Student: The target is a transcriptional regulator from Yersiniaceae: MEMQAVYEVTPCTLRKECLLPVSLGWVAPNKTELSFVLTQAGMSIQEFALLMDVDQNYAKSWLETDHKVPYALWSVLCVCAGYGQIWRWKS

The starting nanobody, numbered sequentially along its chain, is: QVQLVESGGGLVQSGDSLRLSCTASGRISNLLLAGWYRQAPGKRRELVADIFTTGSINYADSVKGRFTISRDNTKDTVYLQMNSLKPEDTAVYYCNAFSNRRVRDYWGKGTQVTVSS

Structure prediction before any mutation:
């Protein structure tokens, strides 16, 4: 099946290091990267917090301060956004 | 192993267009990123454009609006349409693919693009 032409010009950048296994050089996304991936997943931060059963104020801190989203929560968000599984076990 | 083969480079005049192709020996859809870098003499290799498996695209500021990256997963091929070429675009263009699962970059041998004024 031929893929549709992809000519989207998107200003937001997501560093590939944000999509690495945690032990192999992972870098936590900054607030801009997190906001971008939330948009890709079709969720607000509030909806994501509900999905993950985490405190709303804690989740908001990832966008409002320099607190970093934990890898496990980030990796689920990446699945929701279409990046697939980013973690690896013993490989 | 993934092998990448570029084609489409050449000598053109300022204002002309070129289309680069890069064909992978494996499933390009299994790779997080595929794209193009370039290196002019005396300069560092720089990102031109890449495309995520999700379809999200990044462009260098210097090529936005002039270059278009696309991908055909059925042919395992990434394309770079280069319009309104300038002498500043003269460089060797390298195809790149990145596997986040293997934490490995794959590089083509490069194709020369020369834009005369």

Tutor: All structures and binding effects here are computational predictions, with no experimental measurements behind them.

Student: What happens with L33V and D105E in the binder?

Tutor: This variant scores below the starting design. Both original residues meet target K16, L33 in CDR1 by packing and D105 in CDR3 through a salt bridge. Valine is shorter and glutamate longer, so either may spoil the fit, but the variant's placement is too uncertain to tell.

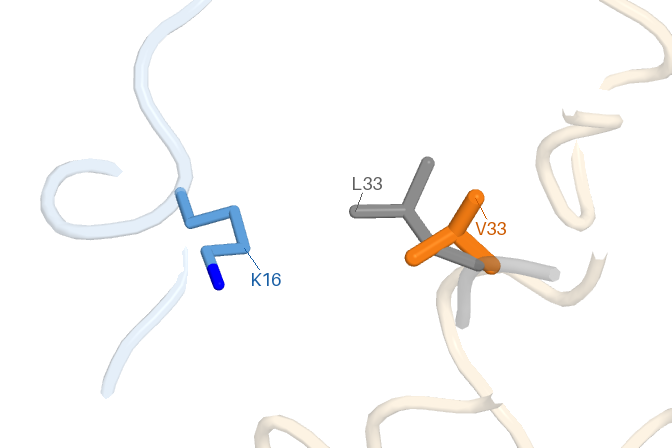
L33V beside target K16, with the old side chain gray, the new one orange and target residues blue. Throughout, dashed lines are the polar contacts of just the one model drawn; only those that persist from model to model count as bonds in the text.

Student: And I57T with N58S, in CDR2?

Tutor: The pair is computed to be unfavorable. Binder I57 has no consistent target contact, and N58 only grazes target C12 and T13. With no reliable model of the new complex, these faint contacts leave the result unexplained.

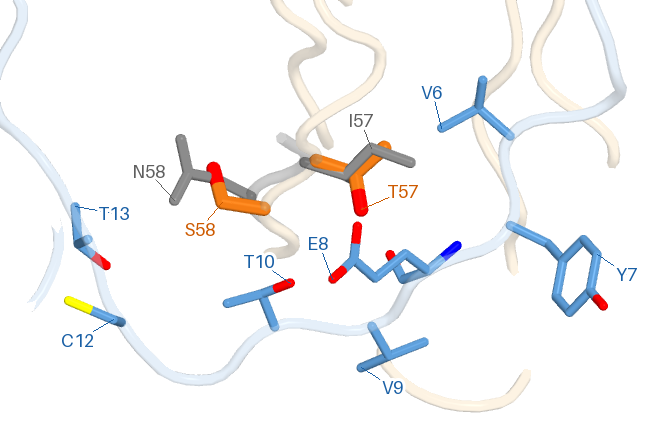
I57T and N58S overlaid on the earlier pose, near target C12 and T13.

Student: What about I57D and N58L at those positions?

Tutor: They are predicted to destabilize the complex greatly, and no dependable binding arrangement emerges. Adding a charge and swapping an amide for a hydrophobic group might disturb CDR2 itself, though that is conjecture.

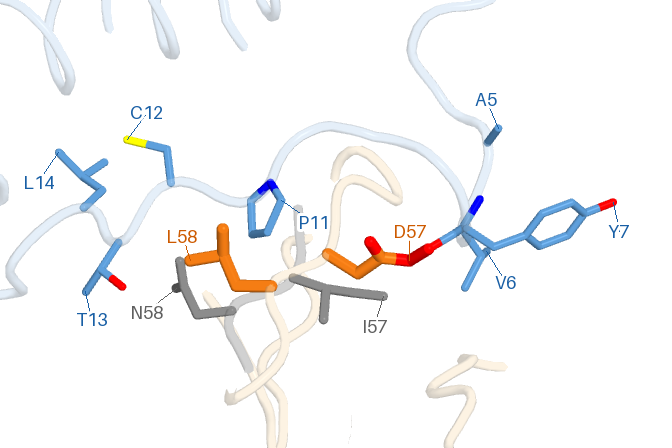
I57D and N58L near target C12, T13 and L14.

Student: How do F52Y and V103L fare?

Tutor: They underperform badly in silico, leaving the binder's position unresolved. Its F52, in CDR2, originally rests against target L14, L19 and Y83, while V103, in CDR3, meets target L20 and L24. An added hydroxyl or a longer side chain may fit these hydrophobic surfaces poorly.

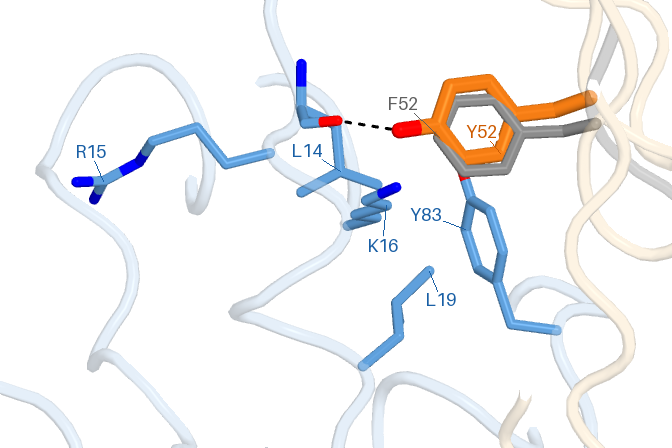
F52Y with target L14, L19 and Y83.

Student: What about F52I with T54V?

Tutor: This variant is expected to reduce affinity sharply, and its docking is uncertain. Isoleucine lacks the flat ring that binder F52 offers the target, and valine removes the hydroxyl of T54, which lies against target G82 and Y83. Either loss could matter.

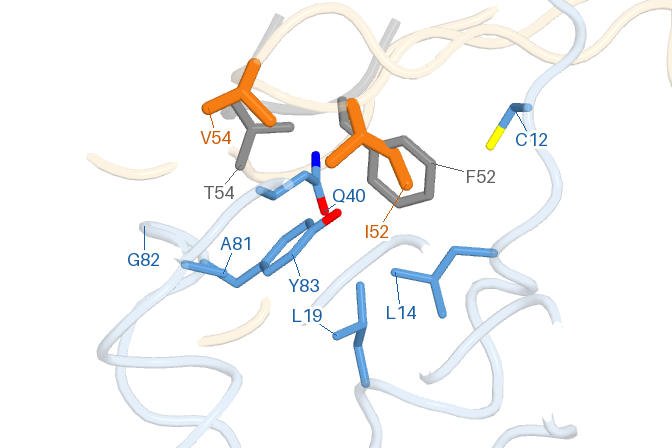
F52I and T54V near target L19, G82 and Y83.

Student: And F52I with F98L?

Tutor: That scores far below the starting design, again without a trustworthy pose. Binder F98, in CDR3, normally leans on target K16 and L20. Removing two aromatic rings probably costs too much packing surface.

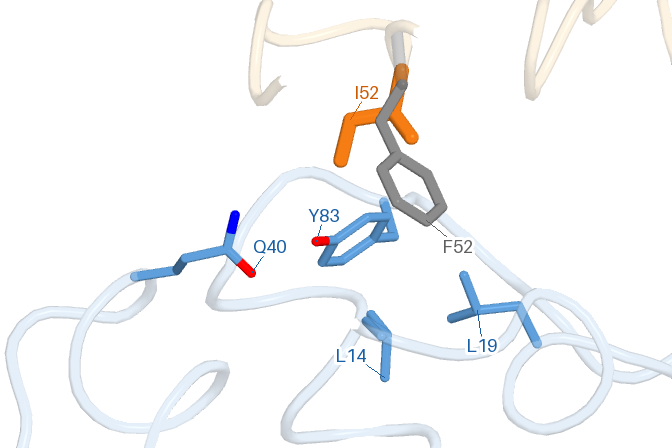
F52I overlaid on the earlier pose, with target L14, L19 and Y83.

Student: What do I51D and R101E do?

Tutor: They are computed to be strongly unfavorable, with no clear placement. Binder R101 originally hydrogen-bonds to the backbone of target Q85, and glutamate's side chain cannot donate such a bond. Binder I51 makes no regular target contact, but a charge there might upset the fold.

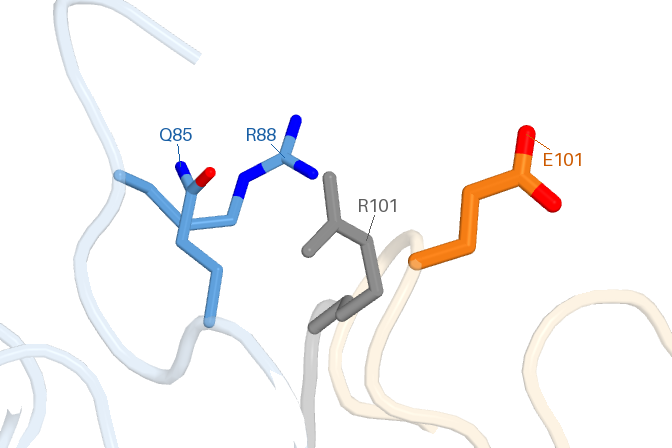
R101E overlaid on the earlier pose, with target Q85 and R88.

Student: How about S56A with R102E?

Tutor: This variant outperforms the starting design in silico and becomes the current lead. Binder position 56, in CDR2, trades a hydrogen bond to target Q40 for packing against target F36, which plausibly suits alanine's methyl group. Position 102 stays free of lasting contacts. The binder also shifts, and its R101 loses the bond to target Q85, so neither change can take sole credit.

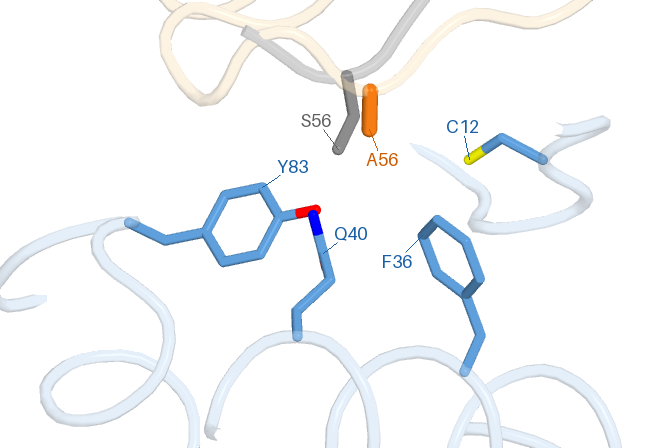
S56A with target F36 and Q40.

Student: On that background, what about F52H and F98Y?

Tutor: They are predicted to destabilize the complex severely, leaving no credible pose. In the current lead, binder F52 contacts target C12, L14, L19 and Y83, and F98 contacts target K16 and L20. Both replacements keep a ring but add polarity, which these largely nonpolar surfaces may resist.

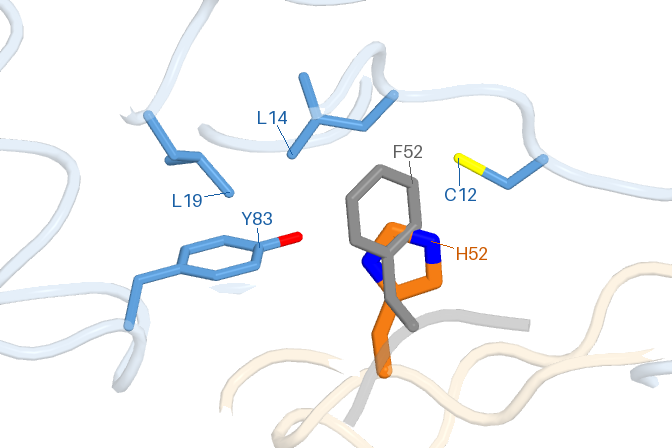
F52H with target C12, L14, L19 and Y83.

Student: And L32F with F52L?

Tutor: The pair scores far below the current lead, and its placement is unreliable. Binder L32, in CDR1, shares target L19 with F52. Moving the ring from position 52 to 32 may crowd one spot while underfilling the other.

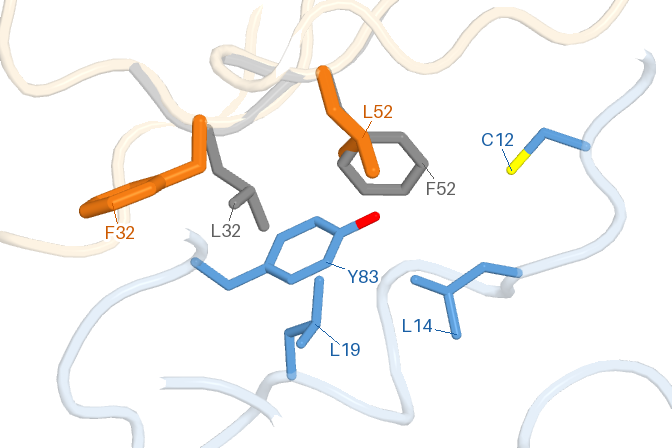
L32F and F52L overlaid on the earlier pose, near target L14, L19 and Y83.

Student: What happens with T53R and T54S?

Tutor: They are expected to enhance affinity, and this variant becomes the current lead. Binder R53 reaches target Y83, where threonine had no stable contact. Binder S54 keeps threonine's hydrogen bond to target Q40 and its packing on G82 and Y83, while adding a hydrogen bond to Y83 and a backbone-to-backbone one with G82. Losing a methyl may let the loop settle closer. As the pose moves, binder L33 leaves target K16, and F52 leaves target L14.

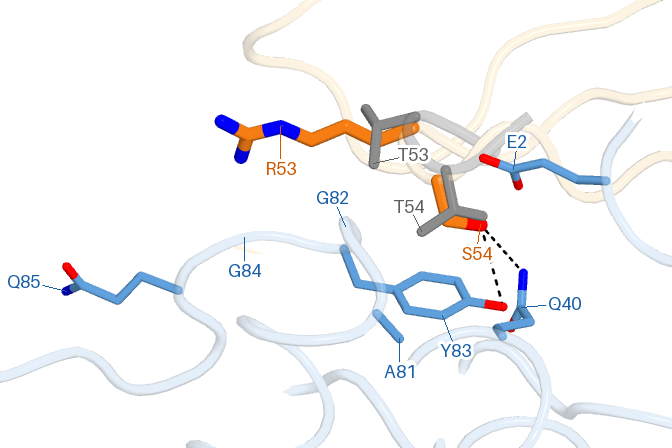
T53R and T54S near target Q40, G82 and Y83, with the old binder overlaid on the new pose.

Student: What about F98W with R104E?

Tutor: This is computed to be favorable and gives the new current lead. The broader ring of binder W98 reaches target L19 as well as K16 and L20, while position 104 has no persistent contact either way. The binder repositions: its L33 regains target K16, and N100 gains packing on target P21 and a hydrogen bond to the I86 backbone. Binder V103 loses target L20 and L24, and R101 loses a backbone hydrogen bond to target R88. Tryptophan's coverage is a plausible cause, though the charge reversal may contribute.

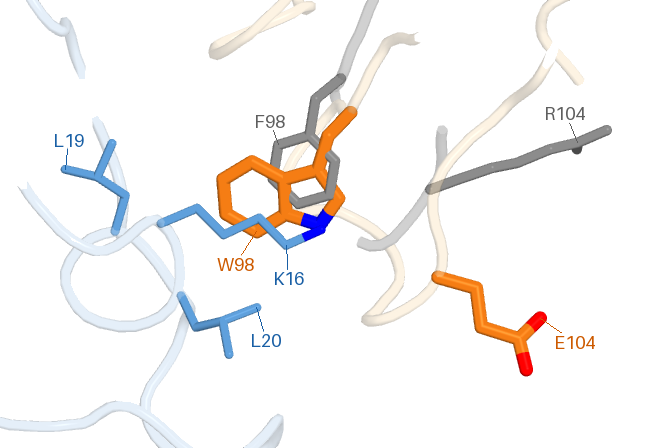
F98W and R104E, with target K16, L19 and L20.

Student: How do F52L and A56P compare?

Tutor: They underperform the current lead by a wide margin in silico. In a shifted pose, binder L52 keeps only target Y83, whereas phenylalanine also touches L14 and L19 in the current lead. Binder P56 adds target Q40 to its F36 contact, but proline may strain the loop.

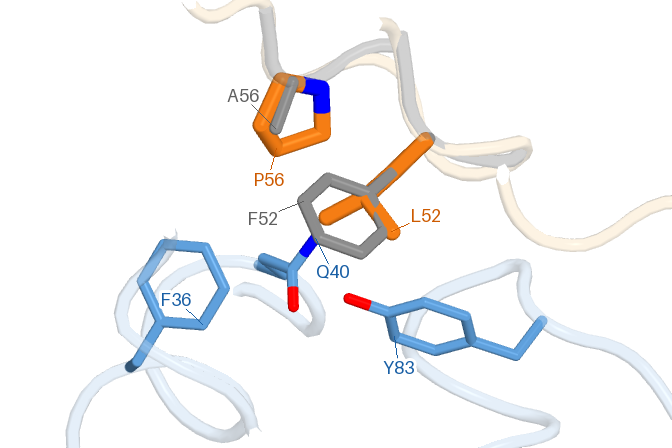
F52L and A56P near target F36, Q40 and Y83, with the old binder overlaid on the new pose.

Student: And R53Y with N58S?

Tutor: This variant is expected to reduce affinity. In the current lead, binder R53 hydrogen-bonds to the backbone of target Y83, whereas tyrosine only rests against that residue. Binder S58 brushes target T13 but no longer C12. The lost bond may matter, but N58S also features in an earlier unfavorable pair.

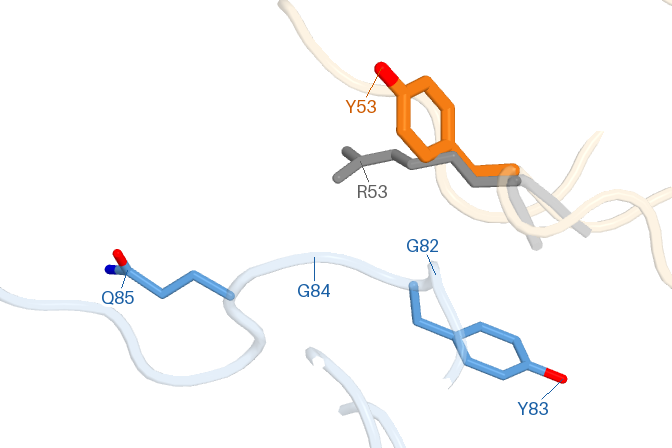
R53Y with target G82, Y83 and G84.

Student: What do A56S and N100Y do?

Tutor: They are predicted to destabilize the complex markedly, and the binder cannot be placed reliably. Its N100, in CDR3, hydrogen-bonds to target R88 and the backbones of L19 and I86, and nestles against P21. A bulky tyrosine is unlikely to reproduce that network. Serine also puts a polar group back beside target F36.

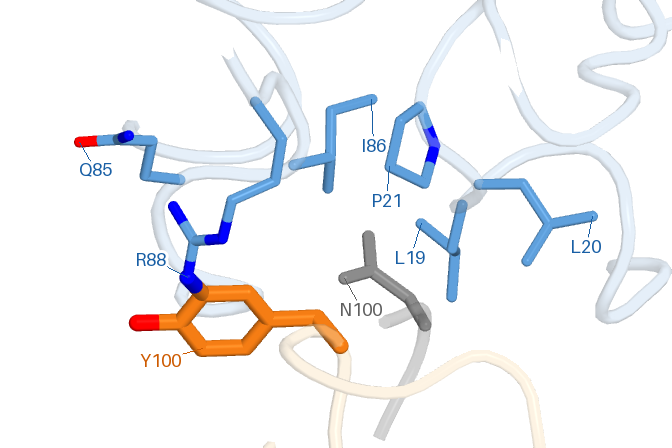
N100Y with target L19, P21, I86 and R88.

Student: What about N100T with D105F?

Tutor: The pair scores well below the current lead, with an indeterminate pose. Threonine lacks the amide that lets binder N100 both donate and accept several hydrogen bonds, and phenylalanine cannot form D105's salt bridge with target K16.

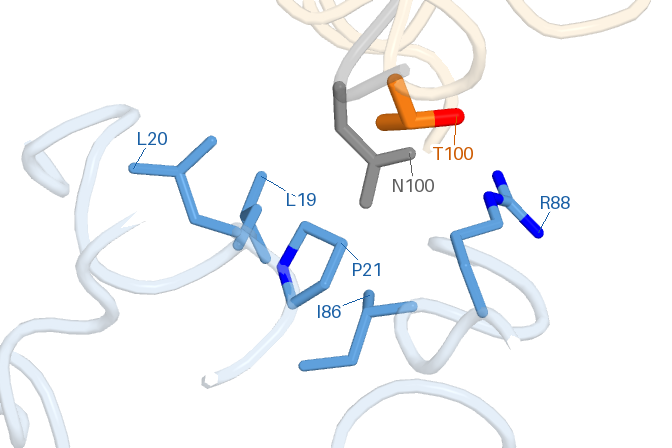
N100T overlaid on the earlier pose, with target L19, I86 and R88.

Student: And L32I with W98F?

Tutor: That is computed to be unfavorable. Binder I32 sits more firmly against target L19 and Y83 than leucine does, but F98 no longer reaches L19. The pose shifts, returning binder V103 to target L20 and L24 while N100 loses target P21, I86 and R88. This largely reverses the earlier rearrangement, suggesting that tryptophan helps position CDR3.

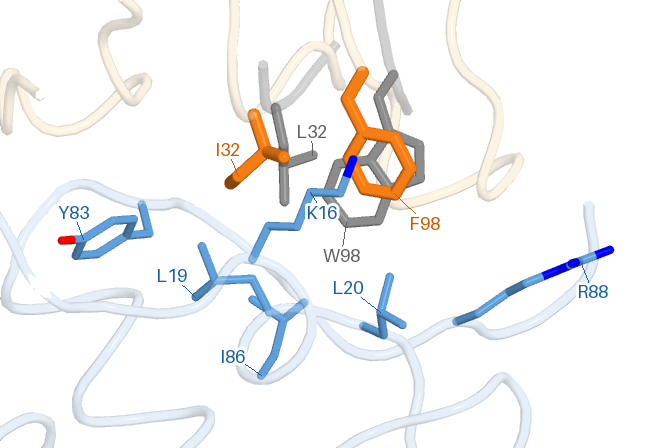
L32I and W98F with target K16, L19, L20 and Y83.

Student: Which design is best overall?

Tutor: The one carrying T53R, T54S, S56A, F98W, R102E and R104E. It scores far above the starting design, with moderate confidence in its predicted interface.

Its sequence is: QVQLVESGGGLVQSGDSLRLSCTASGRISNLLLAGWYRQAPGKRRELVADIFRSGAINYADSVKGRFTISRDNTKDTVYLQMNSLKPEDTAVYYCNAWSNREVEDYWGKGTQVTVSS

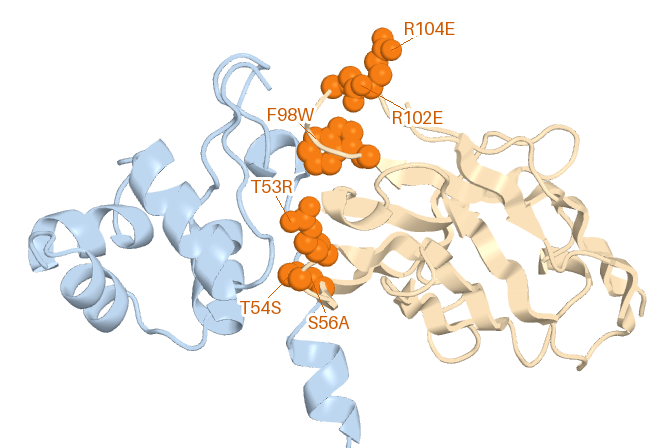
The final complex, with the target pale blue, the binder pale orange and side chains that differ from the start as orange spheres.

Student: What does this target want from a binder?

Tutor: The predictions favor aromatic coverage of its hydrophobic surface: binder F52 against target L14, L19 and Y83, and binder W98 against target K16, L19 and L20. In CDR2, they favor long R53 bonding to the target's Y83 backbone, small polar S54 beside target Q40, G82 and Y83, and small nonpolar A56 against target F36. Binder N100 supplies a compact amide for target L19, I86 and R88, while hydrophobic L33 and acidic D105 engage target K16.

They disfavor replacing binder F52 or N100, shrinking the ring at 98, and disturbing the residues around target K16. Changes at binder positions 57 and 58 also fare poorly despite little contact. Since every variant pairs two changes, each single-position preference remains an inference.